User: The target is a nuclear transport factor 2 family protein from the pseudomallei group: MGAAGAVAPRGCACAALRARPPATEVPRQPRPHRMEIDAISRALQIYFDVMYECDLEKFDLVFHPTSSLFTMKDGELSVRPFARYRSEIAARTPPKSVSQPRMDAILQIAVLSPEIAFAQVRVRLFGKVFIDNLNLLKFDGRWMIVAKIFHHARTIAAV

The starting design is an 84-residue minibinder: MSKKKEEKDLKLAKKLAKEFKKEYKKAVKKSKGSKDLKKRRKAKTAVAKKYIKKAEKISSSPSFLKAFRKLMNEVIFELEPGIH

Predicted starting complex, target first:
């Protein structure tokens, strides 16, 4: 009874480069971690409060200084950098000050890595409802928005 | 009776909303010339709060109040369209 199997070494880099193109592999989603989803959800609640209250301390907790807002308006790109948007929020009549109803919702959270995420949310601002696509990065343990792309989804016919 | 009441309430709400628009527009212009962001917000907010109270003093009708709040929302977005 002879079991003299030759053990072939593995790990030849030349064979790996020729045999398997990586083009069929998409970026792998890490397994969603409940703590990361919970942390992103807490950041999104602060974001909803910023939209409702126009509180600049809360704004600074969730918007990274490098962030920008983007939308298409009549076929043209509209870009608002952080400093401009912050000034607009600071000067805005807060929906809270006139007791506007809220329609906040988290529609989607996708955690791409421990430091990269996407969220889609719904926000009511006075008589309009928006869908916001938020790209988030983790800085020093905090999830912050670096891009907001938004769409005016509908106008409330609430009378 | 309900249809006539709603038409009357809408006409009243539109009249009040025209007055609101005039005053809110002045607050928007004042705030553009101010360096104090708190002062800018305060002027606009005061006009909105004033007209909500004025509407409530004019009528307790739910159809009137809903119509006025809808028109007020439209005026705010019309005068400051880039706020989201």
């Amino acid at each position: 009874m002879g079991a003299a199997g030759a053990v072939a070494p593995r790990g030849c880099a030349c064979a790996a480069l020729r045999a398997r193109p990586p083009a069929t592999e998409v970026p792998r989603q890490p397994r969603p971690h409940r703590m990361e989803i919970d942390a992103i959800s807490r950041a999104l609640q602060i974001y909803f409060d910023v939209m409702y209250e126009c509180d600049l301390e809360k704004f600074d907790l969730v918007f990274h200084p490098t962030s920008s807002l983007f939308t298409m308006k009549d076929g043209e790109l509209s870009v608002r950098p952080f400093a401009r948007y912050r000034s607009e929020i600071a000067a805005r009549t807060p929906p809270k000050s006139v007791s506007q109803p809220r329609m906040d919702a988290i529609l989607q959270i996708a955690v791409l890595s421990p430091e990269i995420a996407f969220a889609q949310v719904r926000v009511r601002l006075f008589g309009k409802v928006f869908i916001d696509n938020l790209n988030l990065l983790k800085f020093d343990g905090r999830w912050m928005i670096v891009a907001k792309i938004f769409h005016h989804a509908r106008t409330i016919a609430a009378v | 009776m309900s249809k006539k009441k709603e038409e009357k309430d809408l006409k009243l709400a539109k009249k009040l909303a025209k007055e609101f628009k005039k005053e809110y527009k002045k607050a928007v212009k004042k705030s553009k010339g101010s360096k104090d962001l708190k002062k800018r917000r305060k002027a606009k907010t005061a006009v909105a709060k004033k007209y909500i109270k004025k509407a409530e003093k004019i009528s307790s009708s739910p159809s009137f109040l809903k119509a006025f709040r809808k028109l007020m929302n439209e005026v705010i977005f019309e005068l400051e369209p880039g706020i989201h």

Where do they meet?

Model: The binder's second helix lies along target residues Ala90 to Val98, and its third covers target Phe126. Its terminal loop reaches a pocket combining the target's hydrophobic Val123, Phe130 and Phe150 with charged Asp132 and Lys148. All structures and binding outcomes here are computed rather than measured.

User: Would T45V, A48R and F77Y be worth adopting together?

Model: No, predicted binding declines sharply. In helix 2, Val45 loses a faint contact and Arg48 only grazes the target. In helix 3, Phe77 touches target Leu125, Phe126, Lys128 and Phe130, whereas tyrosine keeps only Phe126. The whole pose shifts, obscuring which swap matters.

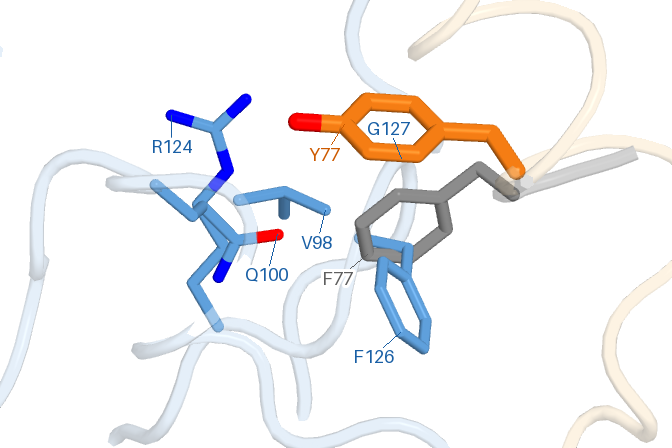
F77Y near target Arg124 and Phe126, with the old binder overlaid on the new pose (old side chain gray, new orange, target blue). Throughout, dashed lines are the polar contacts of just the one model drawn; only those that persist from model to model count as bonds in the text.

User: True or false: A48R with R69K binds about as well as the working design?

Model: False; it is predicted to bind far worse. Arg48 gains a hydrogen bond to target Ser97's backbone, but shorter Lys69 in helix 3 loses one to target Val98. Binder Lys49 and Ile52 lose their packing in both A48R trials, suggesting that arginine crowds its neighbours.

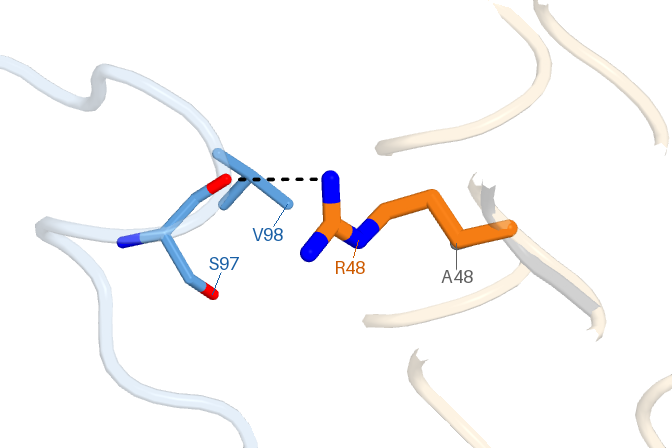
A48R beside target Ser97 and Val98, with the old binder overlaid on the new pose.

User: Is the F77R, P81N variant a stronger binder?

Model: No, predicted binding is similar, so the starting design stays. Arg77 gives up target Leu125 and Phe130 but hydrogen-bonds to target Phe126's backbone, perhaps compensating. In the loop, Asn81 only brushes target Lys73, where proline has no stable contact.

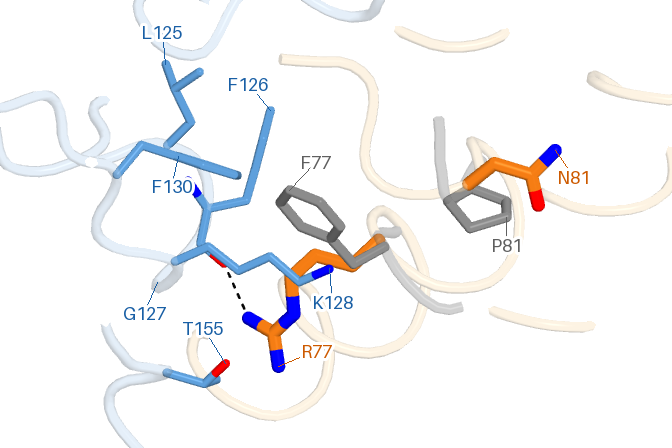
F77R and P81N with target Phe126, Lys128 and Phe130.

User: Is the L37Y, K44R version better than the working design?

Model: No, it is predicted to be far poorer. Both helix 2 positions keep their contacts, 37 with target Ala90 and 44 with target Ala91, and tyrosine adds target Leu56. However, binder Arg41 stops packing against those alanines, possibly disturbed by its bulkier neighbours.

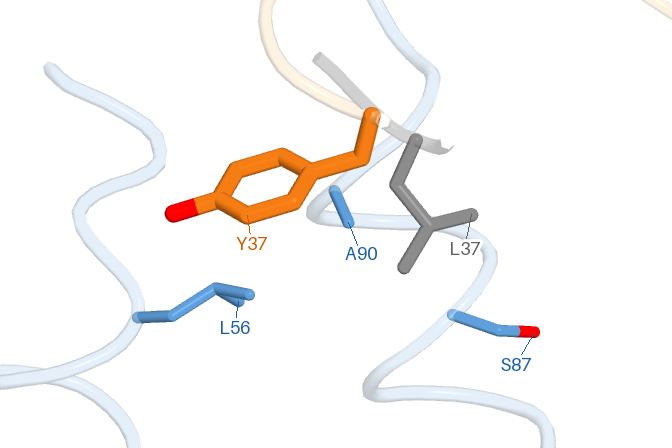
L37Y with target Leu56, Ser87 and Ala90.

User: Should L37I with G82W keep, gain or lose binding?

Model: It is expected to lose a great deal. Ile37 still touches target Ala90. Loop residue 82 trades a backbone hydrogen bond to target Arg80 for packing against target Arg92, Leu125 and Phe126. Those are binder Ile83's partners, so tryptophan may compete for its space.

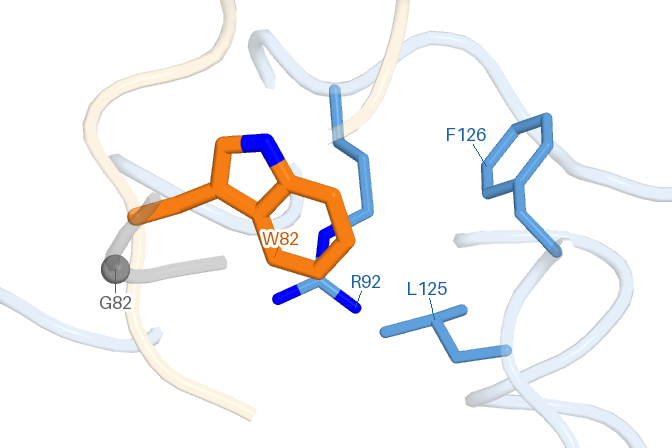
G82W with target Arg92, Leu125 and Phe126.

User: Tell me whether R40A with N73D affects binding.

Model: Predicted binding improves, and both swaps enter the working design. In helix 2, Ala40 nearly loses arginine's contact with target Ala91. In helix 3, Asp73 keeps the hydrogen bond to target Gln100, while binder Glu80 gains bonds to target Thr93. Reducing positive charge may suit a target surface bearing Arg92 and Arg124.

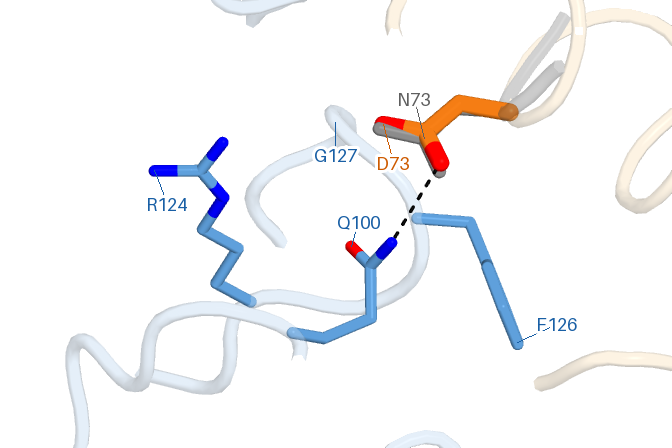
N73D with target Gln100, Arg124 and Phe126.

User: Would I52H, K66S and I83L be worth keeping?

Model: Yes, modelled binding improves, and all three carry forward. His52 in helix 2 keeps the packing against target Val98 and adds a bond to its backbone, which isoleucine's side chain cannot make. Ser66 in helix 3 sheds marginal contacts, and Leu83 preserves the loop's hold on target Arg92 and Phe126. No swap can be credited alone.

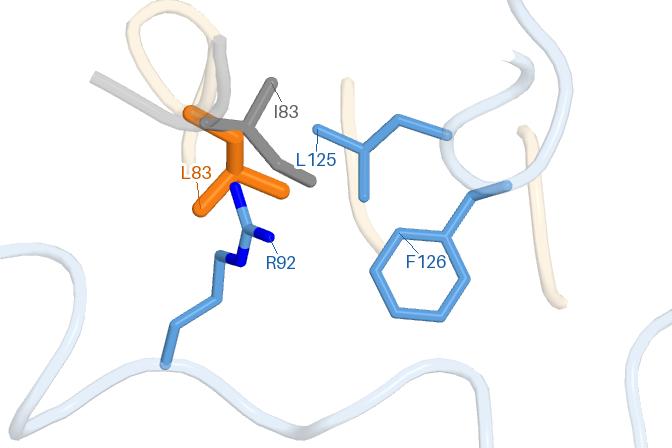
I83L with target Arg92, Leu125 and Phe126.

User: True or false: L37K with F77I leaves binding about equal?

Model: False; predicted binding is much worse. Lys37 only skims target Ser87, Ala90 and Ala91, where leucine sits snugly. Ile77 retains just target Lys128 of phenylalanine's four partners. Lost hydrophobic packing at either site could explain the drop.

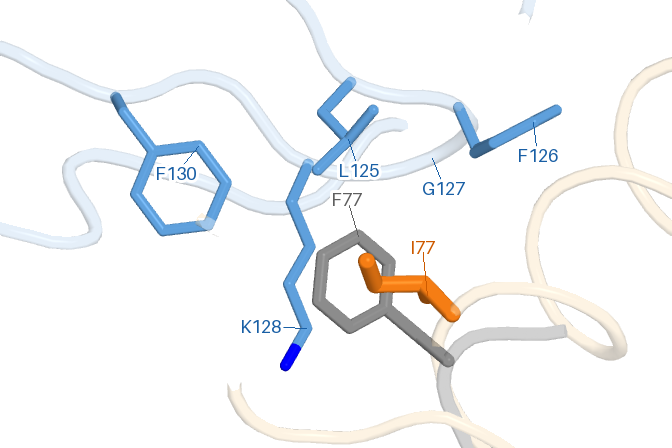
F77I with target Leu125, Phe126, Lys128 and Phe130.

User: Does K44Q with G82N make a stronger binder?

Model: No, it is predicted to be weaker. Gln44 keeps the bond to target Ala91 and adds one to target Thr93, while Asn82 retains the backbone bond to target Arg80. These contacts do not explain the decline.

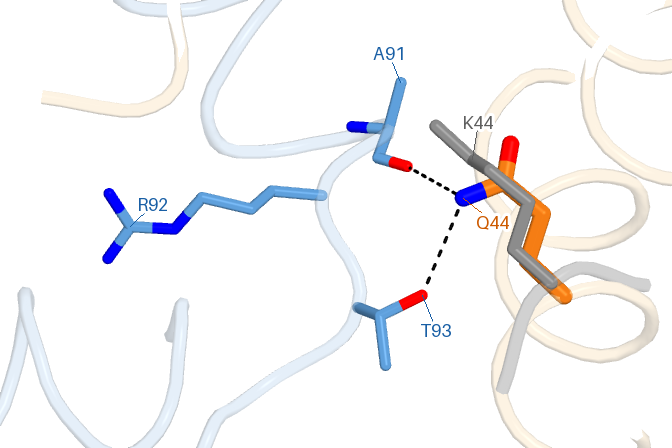
K44Q with target Ala91, Arg92 and Thr93.

User: Is the T45P, H52Q, K70I version a better binder?

Model: No, it is modelled as far poorer. Residue 45 moves from target Pro94 to Thr93, Gln52 bonds to target Val98 but no longer packs there, and Ile70 in helix 3 loses target Ile156. Proline may also distort helix 2, since it lacks a backbone amide hydrogen.

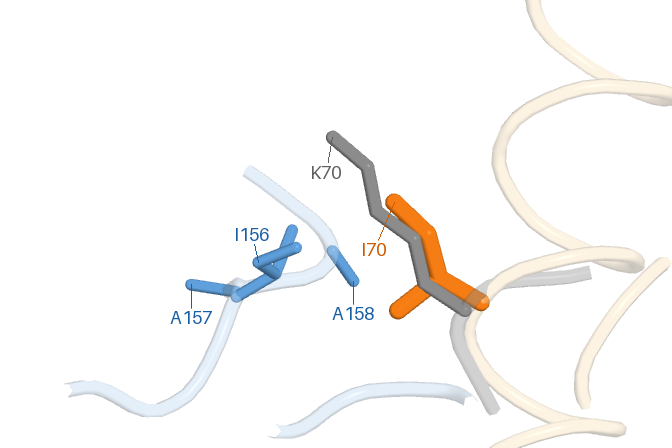
K70I with target Ile156, Ala157 and Ala158.

User: Is R41G with D73E expected to keep, gain or lose binding?

Model: A large loss is expected. From helix 2, Arg41 hydrogen-bonds to the target backbone at Cys54, Ile89, Ala90 and Arg92; glycine forfeits that network. The longer Glu73 keeps a salt bridge that Asp73 now makes with target Arg124, but loses target Gln100. Both changes plausibly contribute.

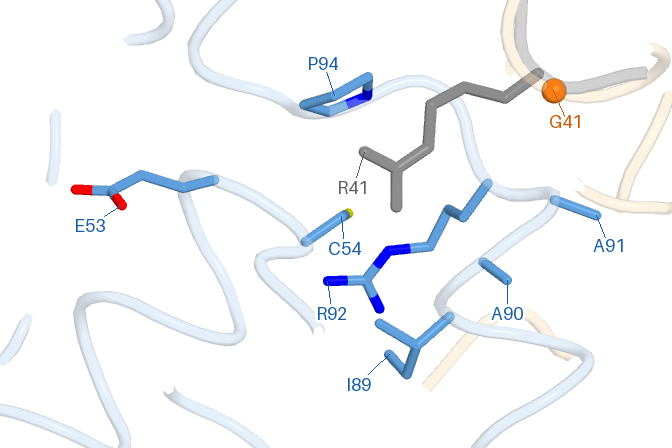
R41G with target Cys54, Ile89, Ala90 and Arg92.

User: Tell me whether G82I with H84Q affects binding.

Model: Predicted binding weakens greatly. Ile82 exchanges its backbone bond to target Arg80 for contact with target Glu88 and Arg92. In the pocket, terminal Gln84 retains histidine's bonds to target Asp132 and Lys148 but loses target Tyr85, Val123 and Leu125, suggesting that a ring fills the space better.

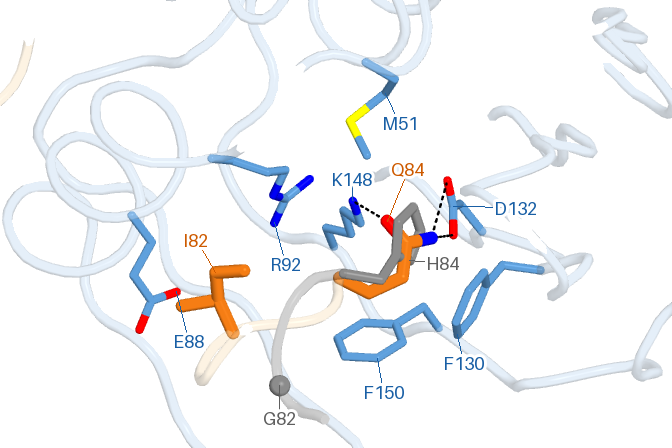
H84Q and G82I with target Arg92, Asp132 and Lys148.

User: Would L37I, K70R and H84D be worth adopting?

Model: No, computed binding declines. Ile37 loses target Ser87, and Arg70 loses target Ile156 and Ala157. Asp84 forms a salt bridge with target Arg80 but abandons most pocket contacts, perhaps because it is short and repelled by target Asp132.

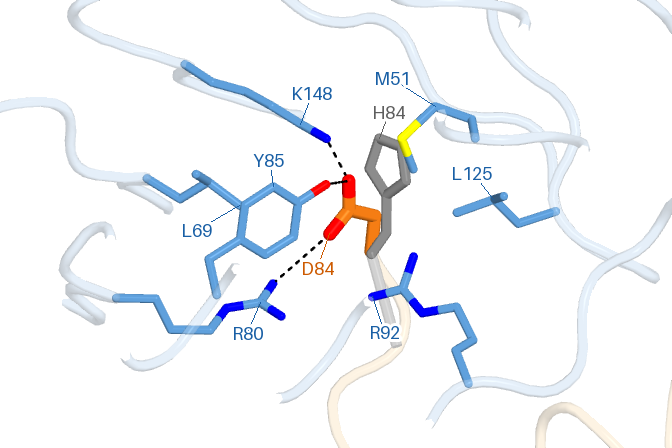
H84D with target Arg80, Tyr85 and Lys148.

User: True or false: L37V with K44D matches the working design?

Model: False; it is predicted to bind far worse. The smaller Val37 reaches only target Ala90, and Asp44 loses lysine's bond to target Ala91. A carboxylate cannot donate a hydrogen bond to a backbone carbonyl, which may account for part of the loss.

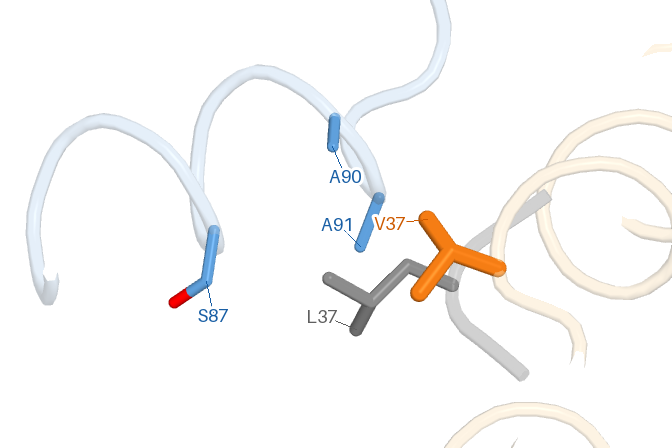
L37V with target Ser87, Ala90 and Ala91.

User: Is the M72A, H84Y variant stronger?

Model: Yes, it is predicted to be stronger and becomes the working design. Ala72 in helix 3 drops a glancing contact with target Val98. Tyr84 keeps histidine's pocket packing and bonds to target Asp132 and Lys148. It loses target Tyr85 but adds a hydrogen bond to target Tyr47 and packing against target Met51. A longer ring with a polar tip plausibly suits this mixed pocket, though M72A may contribute.

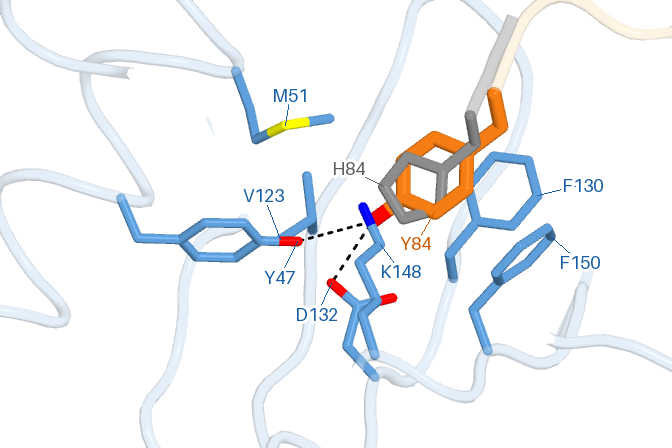
H84Y with target Tyr47, Met51, Asp132 and Lys148.

User: Is the L83W, Y84F version better than the working design?

Model: No, its predicted binding is far poorer. Trp83 keeps leucine's packing but loses the backbone bond to target Arg92. Phe84, lacking the hydroxyl, loses the bonds to target Tyr47, Asp132 and Lys148, along with most pocket packing. Either swap could be unseating the loop.

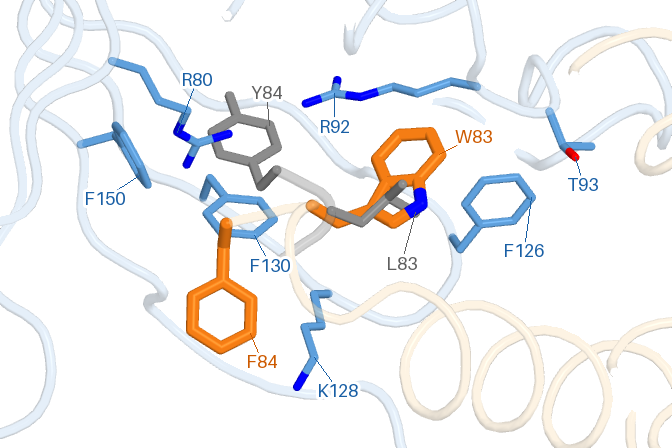
Y84F and L83W with target Arg80, Arg92, Phe126 and Phe130.

User: Which design is best overall, and what does this target want?

Model: The best carries R40A, I52H, K66S, M72A, N73D, I83L and H84Y. Its interface is confidently modelled, and it is predicted to bind far better than the start: MSKKKEEKDLKLAKKLAKEFKKEYKKAVKKSKGSKDLKKARKAKTAVAKKYHKKAEKISSSPSFLSAFRKLADEVIFELEPGLY

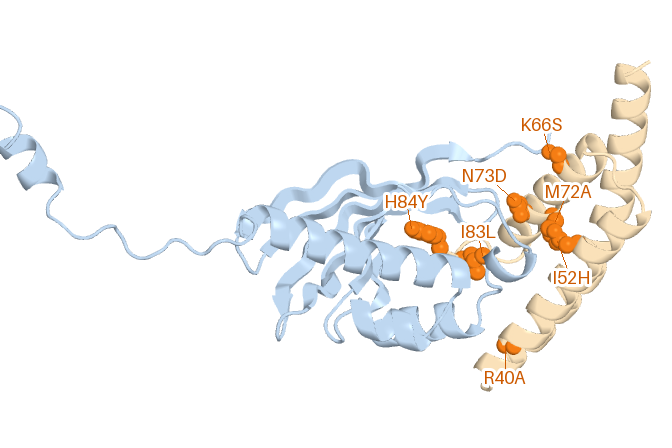
The final complex, with the target pale blue, the binder pale orange and changed side chains as orange spheres.

In the binder's loop, the predictions favor a ring that can hydrogen-bond at 84, with tyrosine in the best design, preceded by Gly82 and a medium-sized hydrophobic residue such as Leu83. In helix 2, they favor the donors Arg41 and Lys44 facing the target backbone, flanked by packing from Leu37 and His52. In helix 3, they favor short, acidic Asp73 beside target Gln100 and Arg124. Binder Phe77 covers the patch around target Phe126, although arginine there, paired with P81N, is tolerated.

The predictions disfavor variants that replace binder Leu37, Arg41, Lys44 or Gly82, introduce Pro45 or Arg48, or leave position 84 without its ring or its polar group. Because every trial combines swaps, each single-position preference remains an inference.